Side-chain choices for a minibinder against alpha-ribazole phosphatase

This site on alpha-ribazole phosphatase from Cytophagales mixes nonpolar and aromatic side chains with charged groups and exposed loop backbone. The chemical problem is to fit that uneven surface while compensating any polar group that loses its water. All structures and outcomes here come from computation, and none is measured in an experiment.

The target sequence is: MEIYLIRHTAVQAPGICYGHYDVPLADTFTAEVAQLRPKLPPPPYRVFSSPALRCQALAETVATEILPDERLREMNFGTWENRLWAELPSAETAPWMADYVTLAPPQGETFGAVQQRAAAFLDELTATAAEEPTLVFTHGGTIRALVCHCLEIPLRNAFRMQIDYASVTKLQLQHGRWQLVFLNK

The starting binder, a helical protein of 67 residues, is: GVPRAEYEAELDRLVAGLGDEARKFQRELFLAIYDSVDSLDQLREYFERLKGFRNEKEFRDLLADIQ

This is the structural model for those sequences.
Amino acid sequence: MEIYLIRHTAVQAPGICYGHYDVPLADTFTAEVAQLRPKLPPPPYRVFSSPALRCQALAETVATEILPDERLREMNFGTWENRLWAELPSAETAPWMADYVTLAPPQGETFGAVQQRAAAFLDELTATAAEEPTLVFTHGGTIRALVCHCLEIPLRNAFRMQIDYASVTKLQLQHGRWQLVFLNK
Amino acid sequence: GVPRAEYEAELDRLVAGLGDEARKFQRELFLAIYDSVDSLDQLREYFERLKGFRNEKEFRDLLADIQ
């Protein structure tokens, strides 16, 4: 089973905390799509996407049938969303930065919870006997959480992986073992 | 929680090896979160994870990278 994790293209939200909050795409979208397309497998393939508009917009450039799944959303940053990171109180952000796996922004979710829901999506997907590649349009945090899940990397180390806008990460399941074929290409 | 005096003593010990800018930033950061830290072990764990930030700009830049 082959799985391609695609991070959405750049957004126009300088310094804004957004996760579940929908933000506009940067005007580099068309150029990023053109650079992305050669990295994808040829059809036929299945396409799943985070419901976030920034992921849906990218998925629509490569497929007409897109299966949205809420488990593919980025972390919910709760009351921090649609605010400048610079304006958030250090009393809230610093403990979270030290332990975002187990701590959540107020009314948000932990990174552990993000991994749990994303892993549940992936485990459900792998229970099928699909021969065709699967494309998953999602977010930087969600991709890191899935790679950590597949490779049994401690989730607190997830940000040792760089995941760029419009990047592709390929995972392959063979003989009951996950393989990272490439990261952040 | 931790008594304030014990917390400040351990924090001063932890930041003593940092350069001046980083020490000032880290000390201010950890004083601001005193009420969120439940033990000296948690203080040490949080410090181990955050000690690489020299100033607020570096801290904010990493935050923006998470999403």

Each step edits the reference, meaning the best binder so far, and is compared with it.

Step 1. Q: Do p.Leu50Met and p.Leu63Trp together leave binding better or worse? A: Worse, by prediction. In the reference, Leu50 rests on target Met97 and Ala98, and Leu63 on target Trp85, Thr93, Trp96 and Met97. The variant cannot be placed reliably. Tryptophan may be too bulky here, but neither edit can be blamed alone.

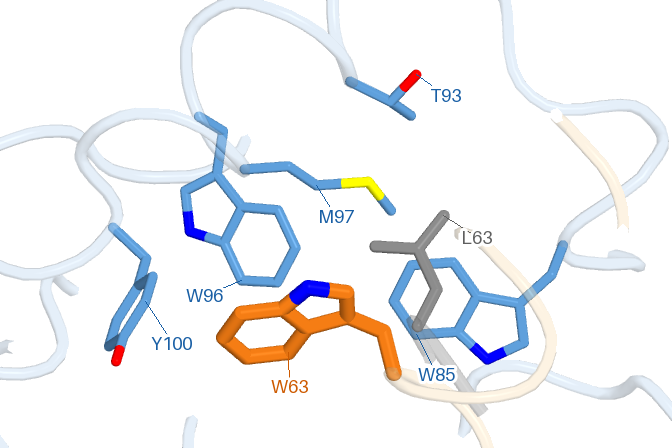
The p.Leu63Trp edit, old side chain in gray and new in orange, with target Trp85, Thr93, Trp96, Met97 and Tyr100 in blue. Each close-up shows one of several predicted models, with close polar atoms joined by dashes; the text follows the consensus of the predictions, so the two can differ.

Step 2. Q: How is binding affected by p.Arg49Pro? A: Negatively, in the model. Arg49, in helix 3, forms a salt bridge with target Asp99 and hydrogen-bonds to the backbone of target Ala98. Proline makes no lasting contact and may also distort the helix.

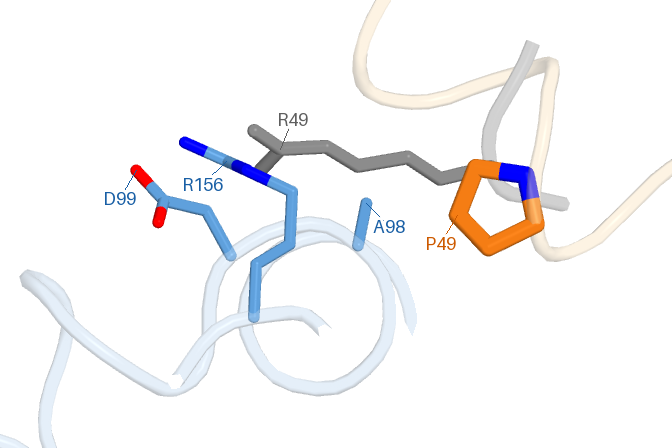
The p.Arg49Pro edit with target Ala98, Asp99 and Arg156.

Step 3. Q: Does p.Ala32Ser strengthen or weaken the complex? A: It is predicted to do neither. This helix 2 alanine only grazes target Ala91, and serine brushes Ser90 and Ala91 just as lightly, so the hydroxyl probably has little to do.

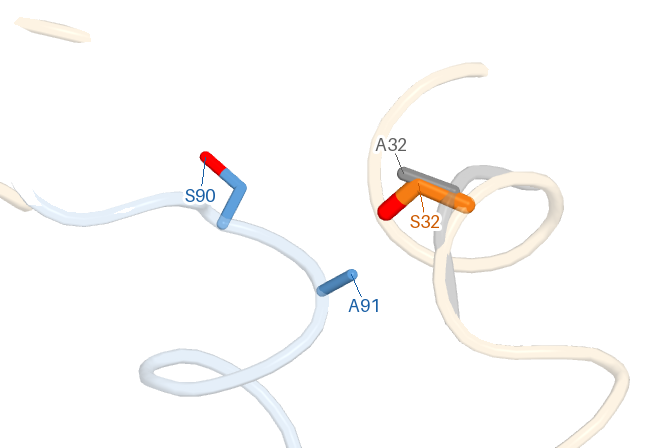
The p.Ala32Ser edit beside target Ser90 and Ala91.

Step 4. Q: Does the p.Arg60Lys variant lose affinity? A: No, predicted affinity is preserved. Both positive side chains reach from helix 4 to target Ala86, and lysine adds hydrogen bonds to the Ala86 and Leu88 backbone. Binder Glu56 gains a bond to target Ser90 while binder Tyr46 leaves target Pro95, with no evident net benefit.

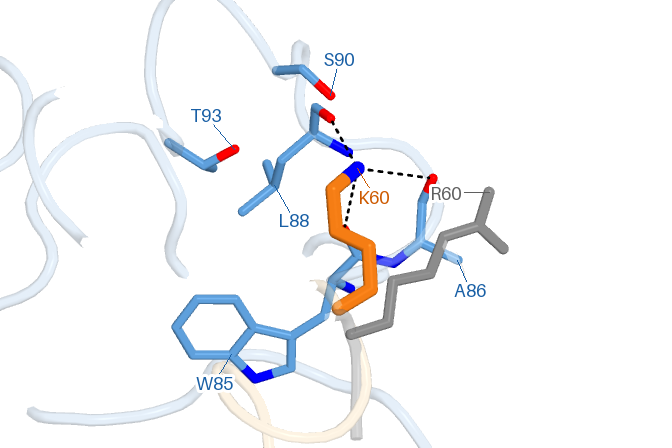
The p.Arg60Lys edit near target Ala86, Leu88 and Ser90.

Step 5. Q: How would you describe the impact of p.Phe59Thr with p.Gln67Ile? A: Strongly negative, the prediction says. Phe59, in helix 4, covers target Thr93, Ala94 and Met97. The terminal Gln67 hydrogen-bonds to the backbone of target Ile16 and Tyr18. Removing both the ring and the amide leaves no dependable bound arrangement, and their shares of the loss are unknown.

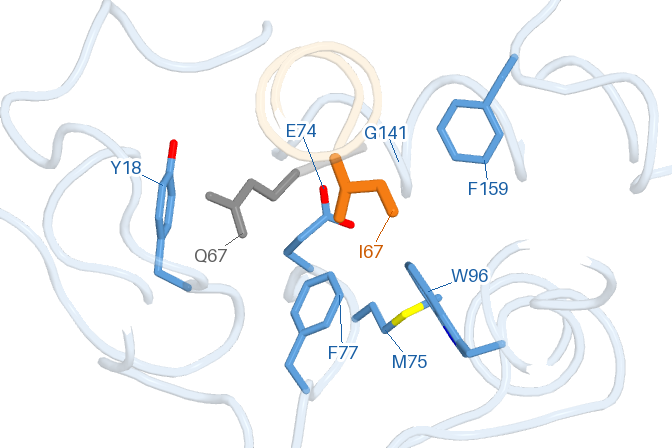
The p.Gln67Ile edit with target Tyr18, Phe77, Trp96 and Phe159.

Step 6. Q: Say the binder carries p.Phe59Tyr. Gain, loss, or no real change? A: A predicted gain, and this variant becomes the reference. The ring still lies against target Ala94 and Met97, and now hydrogen-bonds to Thr93 and the Ala94 backbone, suggesting that the hydroxyl anchors it. Elsewhere, binder Gln67 gains a hydrogen bond to target Trp85, and binder Ser36 leaves target Pro95.

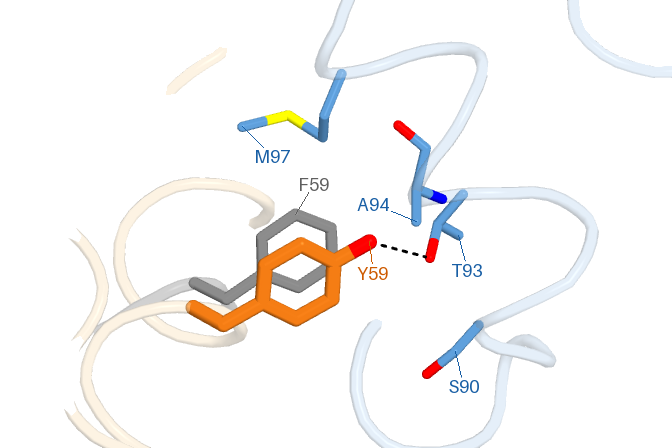
The p.Phe59Tyr edit with target Thr93, Ala94 and Met97.

Step 7. Q: Is binding better or worse with p.Ala64Phe? A: Worse, as modelled. Alanine in helix 4 touches target Trp85, and phenylalanine reaches target Gly15 as well. These contacts do not explain the decline.

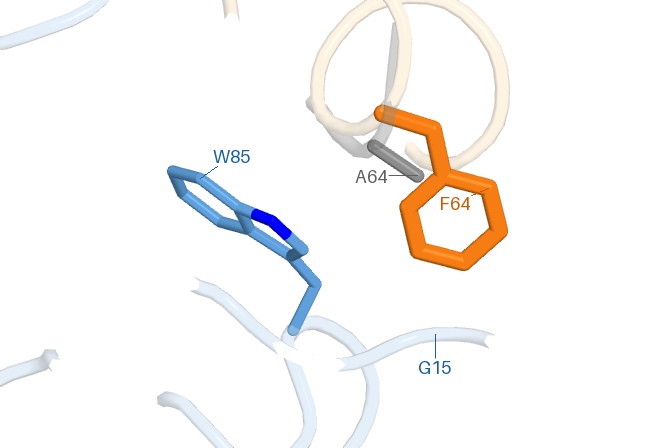
The p.Ala64Phe edit beside target Gly15 and Trp85.

Step 8. Q: How does p.Ile66Trp affect binding? A: Hardly at all, by prediction. Ile66, in the binder's tail, meets target Trp96, Met97 and Phe159. Tryptophan gives up Met97 but adds target Met75, Phe77, Tyr100, Phe111 and Gly141. Neighbouring Gln67 loses its contact with target Phe77 and its bond to Trp85, which may offset the wider coverage.

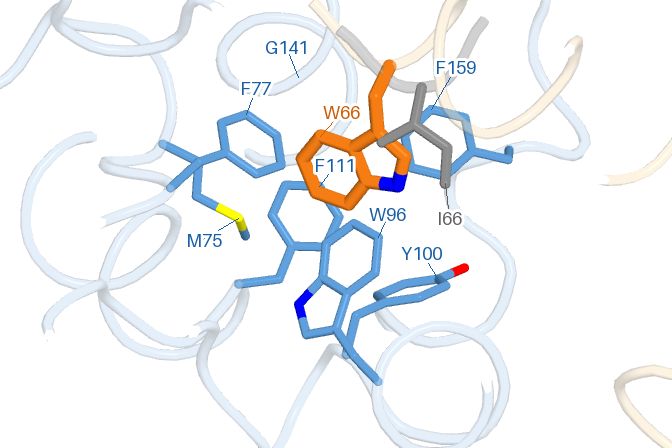
The p.Ile66Trp edit among target Phe77, Trp96, Tyr100 and Phe159.

Step 9. Q: Does p.Tyr46Arg strengthen or weaken the complex? A: Neither, in the model. Both residues lean from helix 3 onto target Pro95 and Ala98, so arginine's hydrocarbon stem apparently stands in for the ring.

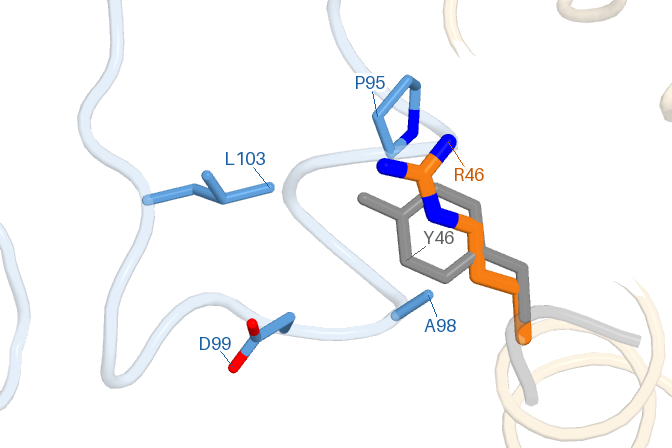
The p.Tyr46Arg edit with target Pro95, Ala98 and Asp99.

Step 10. Q: Does a variant with p.Leu29Gly and p.Leu50Ala lose affinity? A: Yes, predicted affinity falls sharply. Leu29 in helix 2 and Leu50 in helix 3 converge on target Ala94, with Leu50 also covering target Met97 and Ala98. The variant has no trustworthy placement. Lost nonpolar bulk is a likely cause, though the two effects cannot be separated.

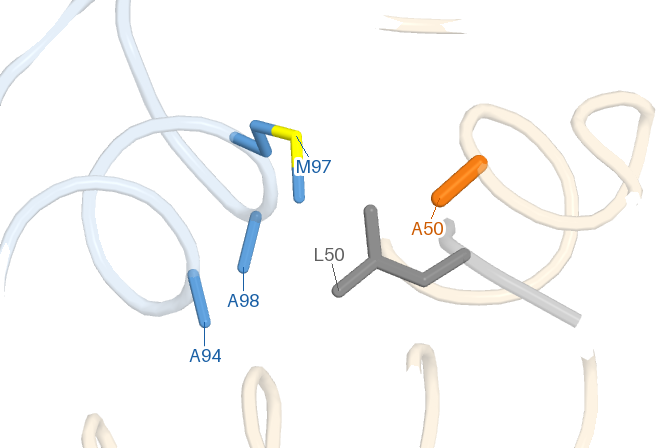
The p.Leu50Ala edit with target Ala94, Met97 and Ala98.

Step 11. Q: What is the impact of p.Ile66Met on binding? A: Positive, by prediction, and the edit joins the reference. Methionine keeps target Trp96, Met97 and Phe159 and adds Tyr100, although binder Gln67 loses its bond to target Trp85. A flexible, unbranched chain plausibly reaches among these aromatic rings without giving up Met97 as tryptophan does.

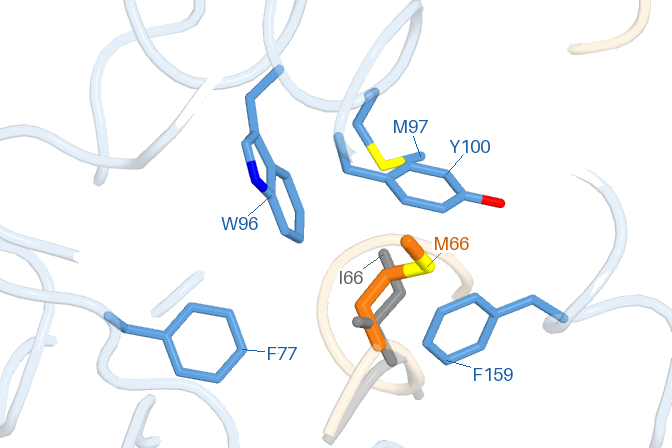
The p.Ile66Met edit among target Trp96, Met97, Tyr100 and Phe159.

Step 12. Q: Suppose p.Leu62Ala and p.Asp65Ser go in together. Gain, loss, or no real change? A: A computed gain, and both helix 4 edits are carried forward. Leu62 presses on target Met97, which alanine only skims, while position 65 scarcely reaches target Phe159 before or after. The contacts offer no explanation, and neither edit can take the credit alone.

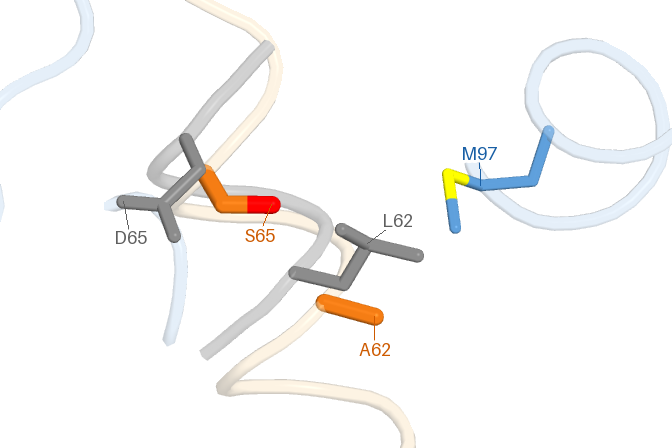
The p.Leu62Ala and p.Asp65Ser edits with target Met97.

Step 13. Q: Does p.Leu50Tyr leave binding better or worse? A: Far worse, in the prediction. Tyrosine keeps leucine's contacts with target Ala94, Met97 and Ala98 and even hydrogen-bonds to the Ala94 backbone. However, binder Arg60 comes off target Ala86, and binder Met66 off target Met97. The larger ring may push neighbouring side chains out of place.

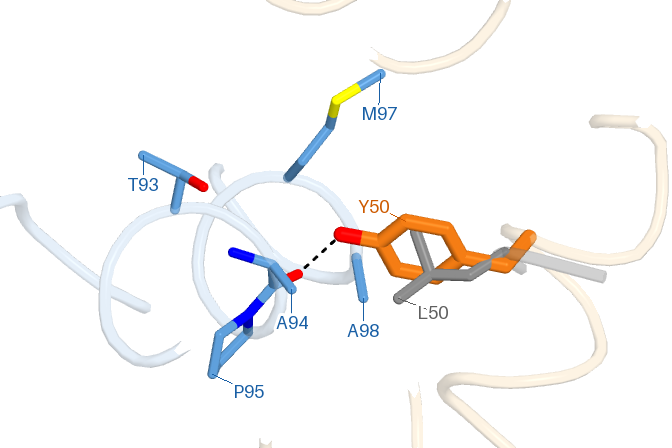
The p.Leu50Tyr edit against target Ala94, Met97 and Ala98.

Step 14. Q: How is binding affected by p.Leu63Pro? A: Negatively, as computed. Proline retains target Trp85 and Met97 but loses Thr93 and Trp96, and contacts shift as far away as binder helix 2. Its short ring probably fills the space poorly and strains helix 4.

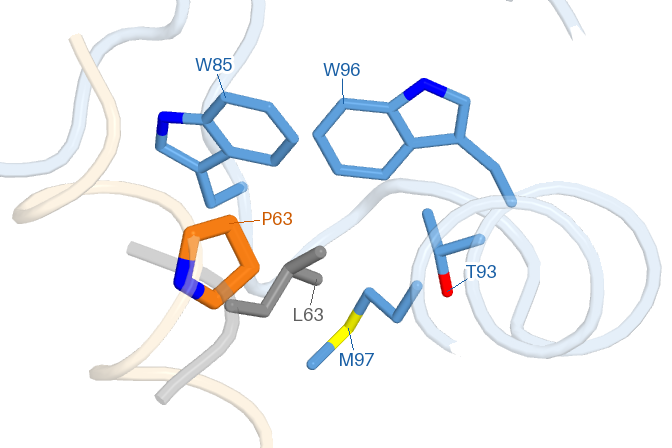
The p.Leu63Pro edit with target Trp85, Thr93, Trp96 and Met97.

Step 15. Q: Is the complex stronger or weaker with p.Phe53Tyr? A: Its predicted strength is about equal. Either ring in this binder loop rests on target Met97, and the added hydroxyl finds no partner on the target.

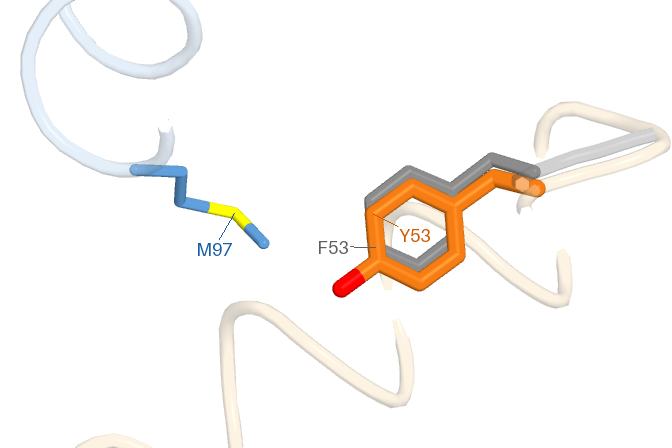
The p.Phe53Tyr edit beside target Met97.

Step 16. Q: Is affinity lost with p.Tyr46Trp and p.Gln67Asn? A: No, it is expected to hold. Tryptophan keeps target Pro95 and Ala98 and adds Leu103. Asparagine preserves the bonds to the target's Ile16 and Tyr18 backbone but loses Arg7 and Phe77. The edits may each be neutral, or may cancel.

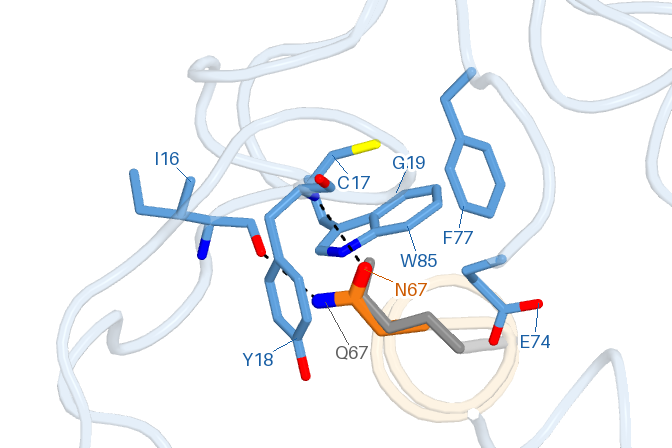
The p.Gln67Asn edit with target Ile16, Tyr18, Phe77 and Trp85.

Step 17. Q: How would you describe the impact of p.Ile33Leu with p.Gln67Met? A: Negative, according to the model. In helix 2, Leu33 trades target Ala91 for Ala94 and keeps Pro95. Met67 retains its packing and its backbone bond to target Arg7, but loses the bonds to target Ile16 and Tyr18. The missing amide is a plausible cause, though the pairing leaves that unproven.

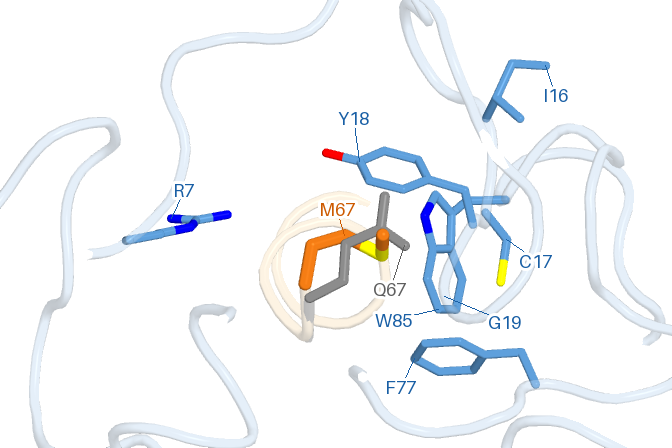
The p.Gln67Met edit near target Arg7, Ile16 and Tyr18.

Step 18. Q: Say the binder carries p.Leu29Arg. Gain, loss, or no real change? A: A predicted loss. Both residues contact target Ala94, so the contacts alone do not account for it. Holding a charge against this nonpolar spot may be costly.

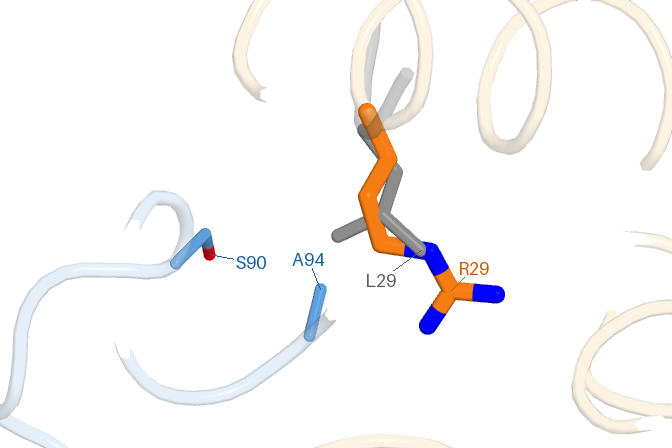
The p.Leu29Arg edit with target Ser90 and Ala94.

The best design is the reference from step 12, which carries p.Phe59Tyr, p.Leu62Ala, p.Asp65Ser and p.Ile66Met. It is predicted to bind far better than the starting binder, with a confidently modelled interface.

Its sequence is: GVPRAEYEAELDRLVAGLGDEARKFQRELFLAIYDSVDSLDQLREYFERLKGFRNEKEYRDALASMQ

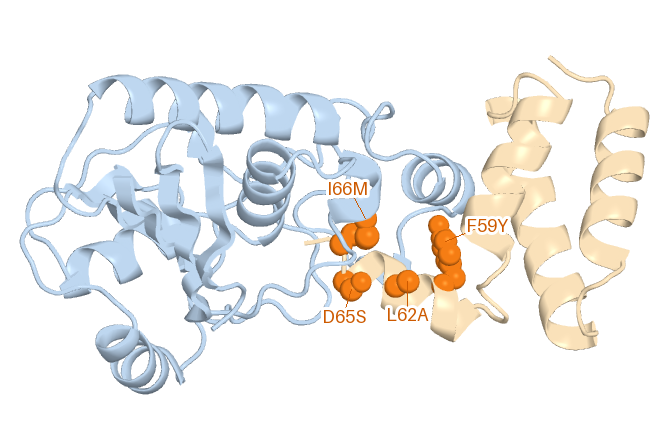
The whole final complex, with the target pale blue, the binder pale orange and side chains that differ from the start as orange spheres.

What does this target want from a binder? The predictions favor closely fitted nonpolar cover over the target helix from Thr93 to Ala98, supplied by leucines at binder positions 29, 50 and 63. They prefer tyrosine at 59, which combines packing with hydrogen bonds, and flexible methionine at 66, among the target's aromatic rings. They also support keeping binder Arg49 and probably an amide at 67, facing the target's loop backbone. Ala62 and Ser65 are favored as a pair, while binder positions 32, 46, 53 and 60 tolerate the replacements tried.

The predictions disfavor proline at binder position 49 or 63, arginine at 29, tyrosine at 50, phenylalanine at 64, and shrinking 29 and 50 together. Extra contacts alone do not ensure better predicted binding, so a larger side chain is best judged along with what it displaces.